User: The target is a Nudix hydrolase domain-containing protein from the Patescibacteria group: MKKKLKEKGNNKKCPIALMMQDGKILTGHRHYTKNDWKEISVWTIPGGRCDTGETIEETLRREIKEEVGITEFKIVDFIGEVSGAKEGDVVLIFFCTTEQDAKLMEPAKFSEWRWVPKEEYVASKKYSGFNQDARRIITDYLQK

The starting minibinder is: MTIEELLEKAKENGLQEALEEAQRRGNANFDMEDVMDELKKKLKKAGFTDREVLDILKYYMQQ

Computed backbone of the complex, before any changes:
Amino acid sequence: MKKKLKEKGNNKKCPIALMMQDGKILTGHRHYTKNDWKEISVWTIPGGRCDTGETIEETLRREIKEEVGITEFKIVDFIGEVSGAKEGDVVLIFFCTTEQDAKLMEPAKFSEWRWVPKEEYVASKKYSGFNQDARRIITDYLQK
Amino acid sequence: MTIEELLEKAKENGLQEALEEAQRRGNANFDMEDVMDELKKKLKKAGFTDREVLDILKYYMQQ
């Protein structure tokens, strides 16, 4: 896990956080302002693409701060990786914990951040958005 | 058309695998607009209307 976090990323590396607090998983309601997609909304977990020169950990901490305003969290486990949508994309999944609350930092992108009980998160497909390969790894991890 | 008829038309036009791949690999946080834009181009080329494209994408996102 520590080796993975110190690796230099690139725009193909996409760390995401399975963030837990008090048995609940942090998920955000993603919406789109482009006219074609104004009717589309989905739930997803925070994360994003590495910027040039960032390590995987630096990306994860930047994206979490930018999206949910959480500045202190523990990266507990690297639970897997899956291919992303574009050729060569890799989505890296980290289990994390925090004692901080989430804030709606990007209202143009997200309408809500919600702490969802783990059991509800696993039971409902609505909290997975498109990426079903990542969901499978996440739900398997949460049910151990 | 019903969603079942739309999915059958997409299959007949060779688009089922692309839709399923997007479902497996897309990410709502950082990829979805590009993914949806590409799928729309393919579906429009196959003769789907804008409304039909949206209905298909909503189905795969399970909204």
């Amino acid at each position: 896990m520590k080796k993975k976090l110190k690796e230099k990323g690139n725009n193909k590396k996409c760390p995401i956080a399975l963030m837990m607090q008090d048995g609940k998983i942090l998920t955000g309601h993603r919406h789109y302002t482009k006219n074609d997609w104004k009717e589309i909304s989905v739930w997803t977990i925070p994360g994003g693409r590495c910027d040039t020169g960032e390590t995987i950990e630096e990306t994860l901490r930047r994206e979490i701060k930018e999206e949910v305003g959480i500045t202190e969290f523990k990266i507990v486990d690297f639970i897997g990786e899956v291919s992303g949508a574009k050729e060569g994309d890799v989505v890296l999944i980290f289990f994390c914990t925090t004692e901080q609350d989430a804030k709606l930092m990007e209202p143009a992108k997200f309408s809500e951040w919600r702490w969802v009980p783990k059991e509800e998160y696993v039971a409902s497909k609505k909290y997975s958005g498109f990426n079903q390969d990542a969901r499978r790894i996440i739900t398997d991890y949460l049910q151990k | 058309m019903t969603i079942e008829e739309l999915l059958e038309k997409a299959k007949e036009n060779g688009l089922q695998e692309a839709l399923e791949e997007a479902q497996r690999r897309g990410n709502a946080n950082f990829d979805m607009e590009d993914v949806m834009d590409e799928l729309k181009k393919k579906l429009k080329k196959a003769g789907f209307t804008d409304r039909e494209v949206l209905d298909i994408l909503k189905y795969y996102m399970q909204q």

Where do they meet?

Reply: The binder's loop at 26–31 lies against target Ile16, Thr44 and Gly48. Helix 2 meets the target around Asn131, while helices 3 and 4 flank target Trp37 and Ile40. All structures and binding outcomes here are computed, not measured.

User: What do the binder changes Asn29→Arg and Gln63→Lys do?

Reply: Predicted binding is much weaker. Arg29 keeps hydrogen bonds to the target backbone and forms a salt bridge with target Glu67, while Lys63 only grazes the surface. Binder Ala28 loses target Thr44, but the contacts don't explain so large a drop.

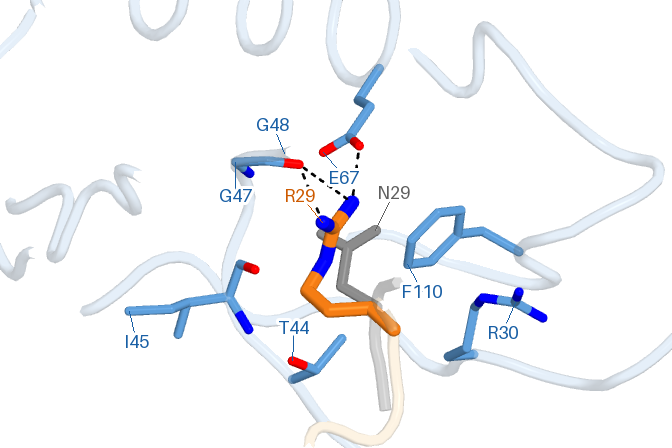
Asn29→Arg near target Thr44 and Glu67, with the old side chain gray, the new one orange and target residues blue. In every panel, a dashed line is a polar contact in that particular model; the description keeps to bonds found in a majority of the models.

User: What about Leu57→His?

Reply: It is predicted to weaken binding greatly. Leu57, in helix 4, rests against target Trp37, and the variant has no reliable placement. Polar histidine may suit that ring less well.

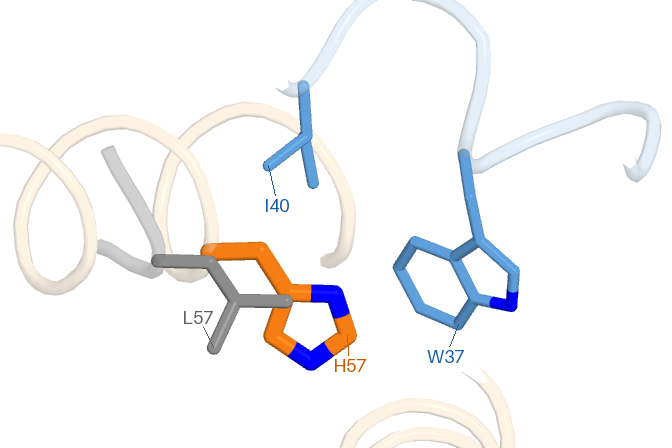
Leu57→His beside target Trp37 and Ile40.

User: And Ala28→Ser with Asn29→Pro?

Reply: The pair comes out far behind in the prediction. Originally Ala28 touches target Val42 and Thr44, and Asn29 hydrogen-bonds to target Ile45, Gly47 and Glu67. The variant's position is uncertain, and neither change can be blamed alone.

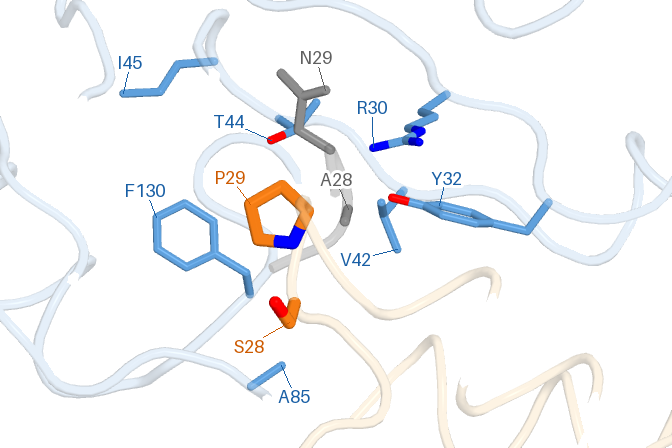
Ala28→Ser and Asn29→Pro near target Val42, Thr44 and Ile45.

User: How does Met36→Trp fare?

Reply: It is computed to be unfavorable. From helix 3, methionine reaches target Tyr32, Trp37 and Ile40, but tryptophan keeps only Trp37. A flexible chain probably fits between them better than a rigid ring.

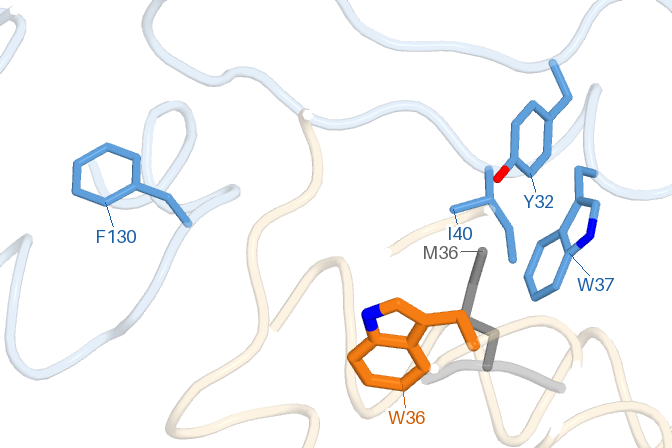
Met36→Trp among target Tyr32, Trp37 and Ile40.

User: What of Ala28→Thr, Met32→Phe and Lys58→Leu?

Reply: Together they are predicted to be strongly deleterious. Met32 originally meets target Tyr32 and Phe130, and Lys58 pairs with target Glu39. Added bulk at 28 and 32 or the lost charge could matter, but no dependable arrangement emerges to show which.

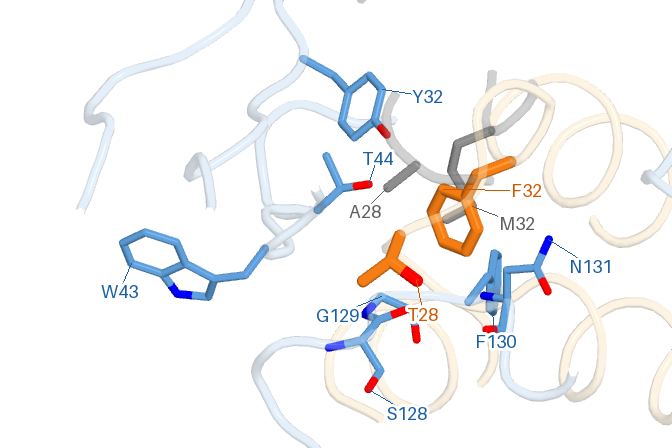
Ala28→Thr and Met32→Phe, overlaid on the earlier pose, near target Tyr32, Thr44 and Phe130.

User: And Asp37→Leu?

Reply: Predicted binding is far weaker. Asp37, in helix 3, forms a salt bridge with target Lys34 and a hydrogen bond with target Trp37, whereas leucine merely leans on the ring. Those polar bonds seem to outweigh any repulsion from nearby target Asp36.

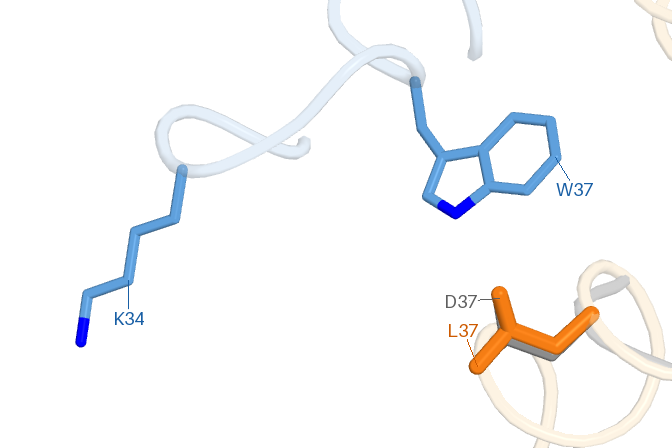
Asp37→Leu beside target Lys34 and Trp37.

User: What does Arg51→Phe do?

Reply: It is predicted to weaken binding. Helix 4 loses a salt bridge to target Glu39, and phenylalanine finds no lasting partner, suggesting that the positive charge is useful.

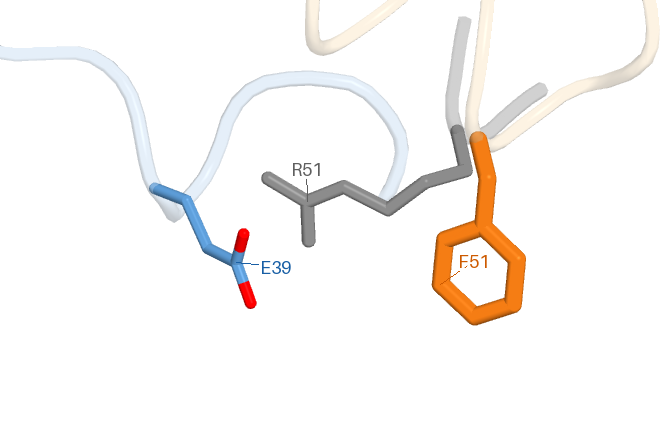
Arg51→Phe near target Glu39.

User: And Arg25→Phe?

Reply: This is computed to be highly unfavorable. Arg25, at the end of helix 2, lies along target Ser83 and Gly84 and hydrogen-bonds to the latter's backbone. The variant cannot be placed reliably, perhaps because a rigid ring fits this polar stretch poorly.

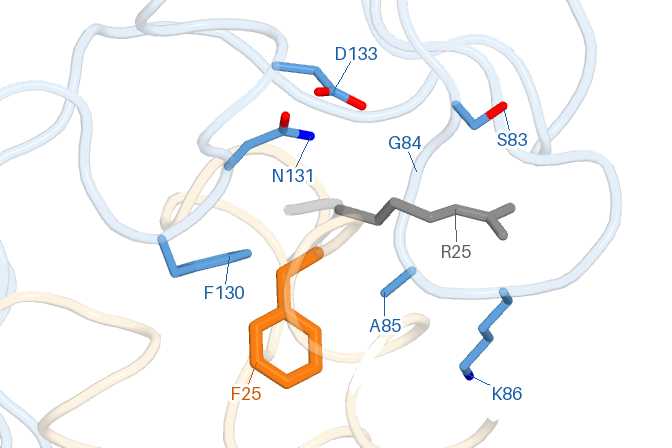
Arg25→Phe near target Ser83, Gly84 and Ala85.

User: How about Arg24→Glu with Gln62→Arg?

Reply: The variant falls far behind in the prediction. Arg24 pairs with target Asp133, while Gln62 has no steady partner. Glutamate might repel that aspartate, but the changes come together and the new geometry is uncertain.

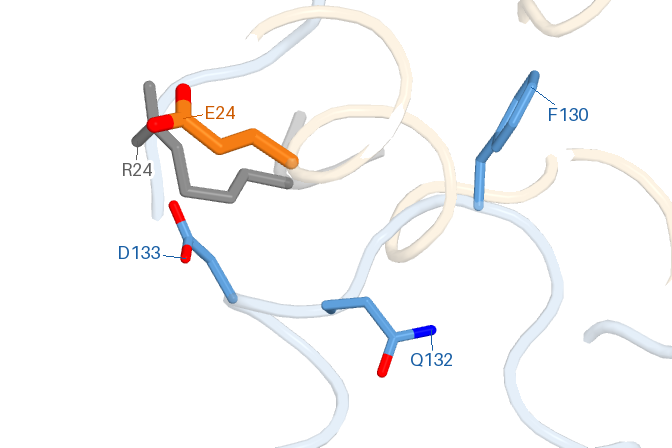
Arg24→Glu, overlaid on the earlier pose, near target Gln132 and Asp133.

User: And Arg25→Lys?

Reply: Predicted binding is stronger, and this becomes the parent sequence for further changes. Lysine lies against target Gly84 and Ala85, giving up arginine's hydrogen bonds to them, while binder Asn27 gains target Phe130. The slimmer, still charged side chain may let the adjoining loop settle better.

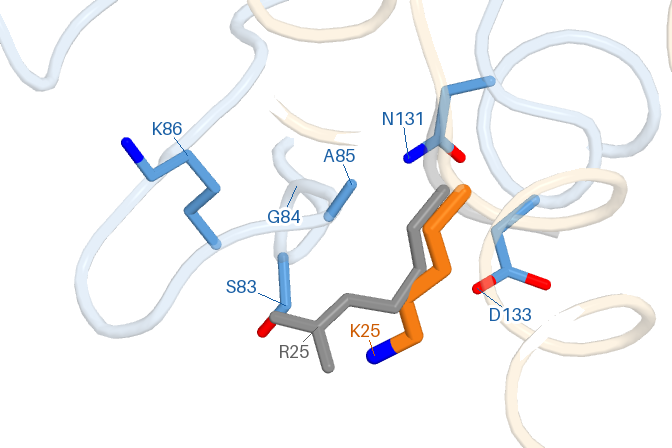
Arg25→Lys near target Gly84, Ala85 and Asn131.

User: What about Gly26→Ala with Ala28→Pro?

Reply: They are predicted to be beneficial, and both join the parent sequence. Ala26 keeps the backbone bond to target Asn131 and adds contact with target Phe130. Position 28 trades a backbone bond with target Gly129 for packing against target Arg30, Val42 and Thr44. Both changes restrict the backbone, which may hold the loop in its bound shape.

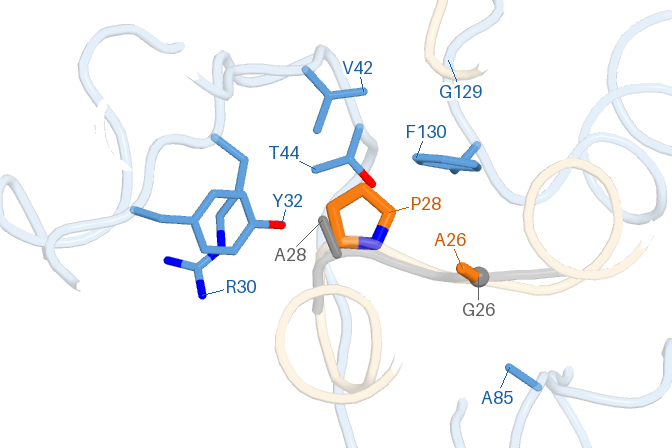
Gly26→Ala and Ala28→Pro near target Val42, Thr44 and Phe130.

User: What happens with Pro28→Ala?

Reply: Predicted binding is much weaker. Without the ring against target Val42 and Thr44, the binder has no clear placement. Alanine was tolerated here alongside binder Gly26, so Ala26 appears to depend on Pro28.

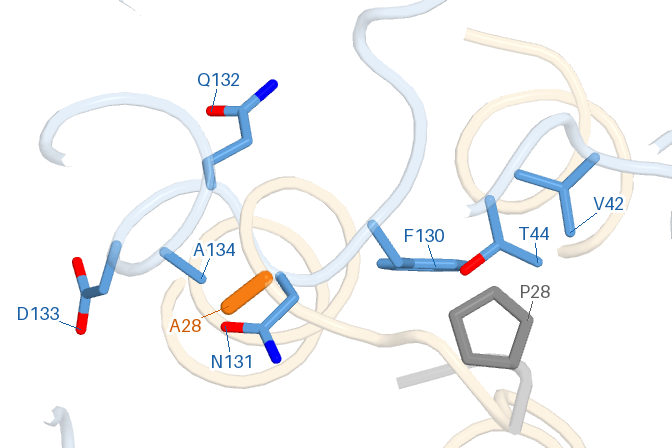
Pro28→Ala, overlaid on the earlier pose, near target Val42, Thr44 and Phe130.

User: And Asn27→Tyr, Glu33→Gln and Asp37→Glu?

Reply: The set is computed to be unfavorable. Position 27 leaves target Asn131 for target Ile16 and Phe130 and adds hydrogen bonds. Glu37 keeps the salt bridge to target Lys34 but loses the hydrogen bond to target Trp37, and Gln33 no longer touches that lysine. The losses may outweigh the gains, though no change is isolated.

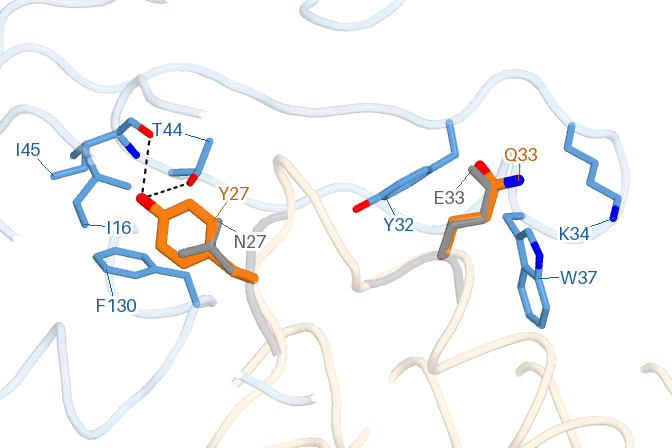
Asn27→Tyr and Glu33→Gln near target Ile16, Lys34 and Phe130.

User: What about Asn27→Phe, Asn29→Pro and Asp31→Gly?

Reply: This variant comes out ahead in the prediction and becomes the parent sequence. Where Asn27 touched only target Asn131, Phe27 also reaches a hydrophobic pocket of target Ile16, Ile45, Val91, Phe130 and Ala134. Pro29 exchanges asparagine's hydrogen bonds for contact with target Arg30 and Tyr32, and Gly31 removes a negative charge near target Asp89. Any of these could contribute. Pro29 fared poorly beside Ser28, so its context may matter.

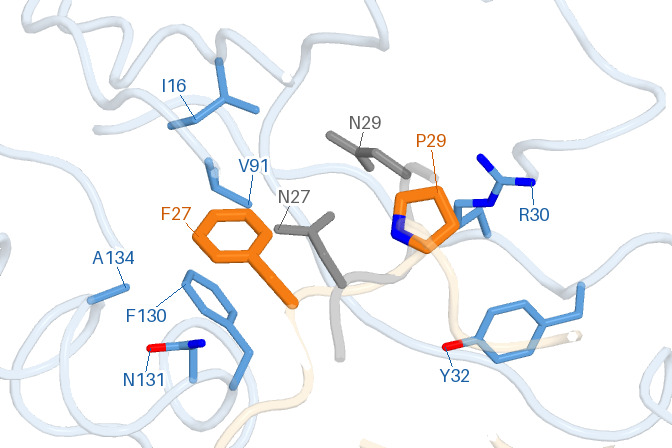
Asn27→Phe and Asn29→Pro near target Ile16, Tyr32, Val91 and Phe130.

User: How does Met32→Ala fare?

Reply: It is predicted to weaken binding sharply. Methionine, at the start of helix 3, spans target Tyr32 and Ala85. Alanine touches only the tyrosine and is probably too short to fill the gap.

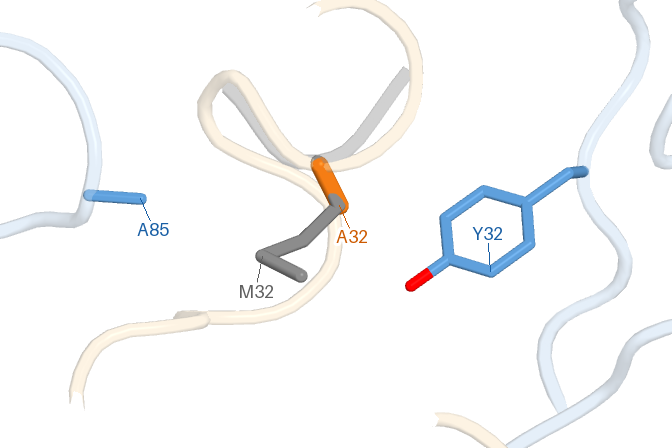
Met32→Ala near target Tyr32 and Ala85.

User: And Leu57→Phe, Lys58→Tyr and Gln62→Lys?

Reply: They are predicted to be strongly deleterious. Phe57 still meets target Trp37, but Tyr58 loses the salt bridge to target Glu39, and binder residues 62 and 63 lose their hydrogen bonds to target Ser41. These polar losses plausibly contribute, in unknown shares.

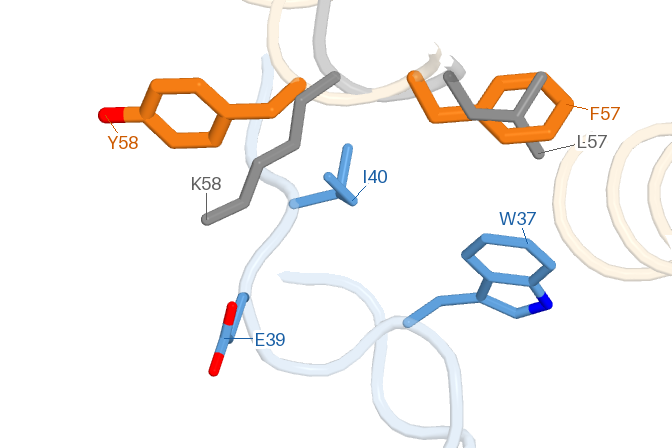
Leu57→Phe and Lys58→Tyr beside target Trp37, Glu39 and Ile40.

User: What of Pro29→Asn with Leu57→His?

Reply: Predicted binding is far weaker. Asn29 regains hydrogen bonds to target Thr44, Ile45 and Gly47 but gives up proline's contacts, and binder Phe27 loses target Ile45. His57 still touches target Trp37, though its earlier result alone suggests it shares the blame.

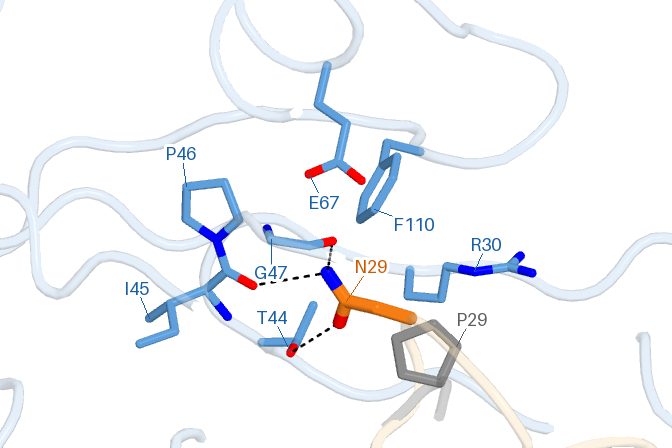
Pro29→Asn near target Thr44, Ile45 and Gly47.

User: And Pro29→Asn with Met36→Leu?

Reply: The pair comes out behind in the prediction. Asn29 makes much the same exchange, and Leu36 keeps target Trp37 and Ile40 but misses target Tyr32. Either change could be responsible.

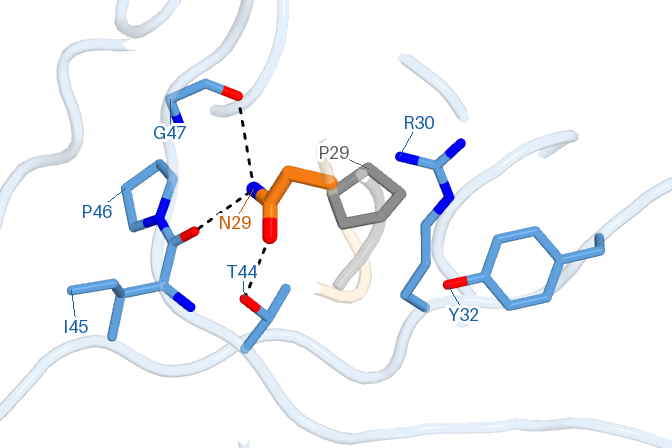
Pro29→Asn near target Arg30, Tyr32 and Thr44.

User: Which design is best overall?

Reply: It carries Arg25→Lys, Gly26→Ala, Asn27→Phe, Ala28→Pro, Asn29→Pro and Asp31→Gly. Its predicted binding is far stronger than the starting design's, and its interface is confidently modelled.

Its sequence is: MTIEELLEKAKENGLQEALEEAQRKAFPPFGMEDVMDELKKKLKKAGFTDREVLDILKYYMQQ

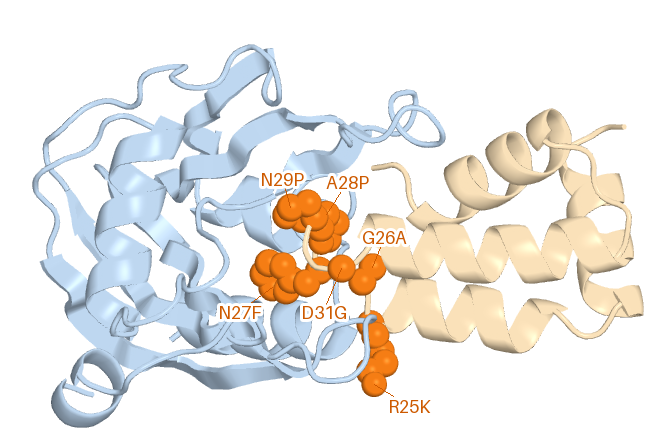
The final complex, with the target pale blue, the binder pale orange and side chains that differ from the start as orange spheres.

User: What does this target want from a binder?

Reply: The predictions favor lysine at binder position 25, followed by a constrained, largely hydrophobic loop. Phe27 fills the pocket by target Ile16 and Val91, Phe30 covers target Cys14 and Gly48, and Ala26, Pro28, Pro29 and Gly31 accompany them. Within that loop, only Pro28 is supported by a single change.

On the helices, they favor flexible methionines at 32 and 36 around target Tyr32, and leucine at 57 against target Trp37. They also favor complementary charges, with binder Asp37 facing target Lys34, and binder Arg51 and probably Lys58 facing target Glu39.

They disfavor large aromatic rings at binder positions 25 and 36, alanine at 32, histidine at 57, Ala26 without Pro28, and hydrophobic replacements for those salt bridges.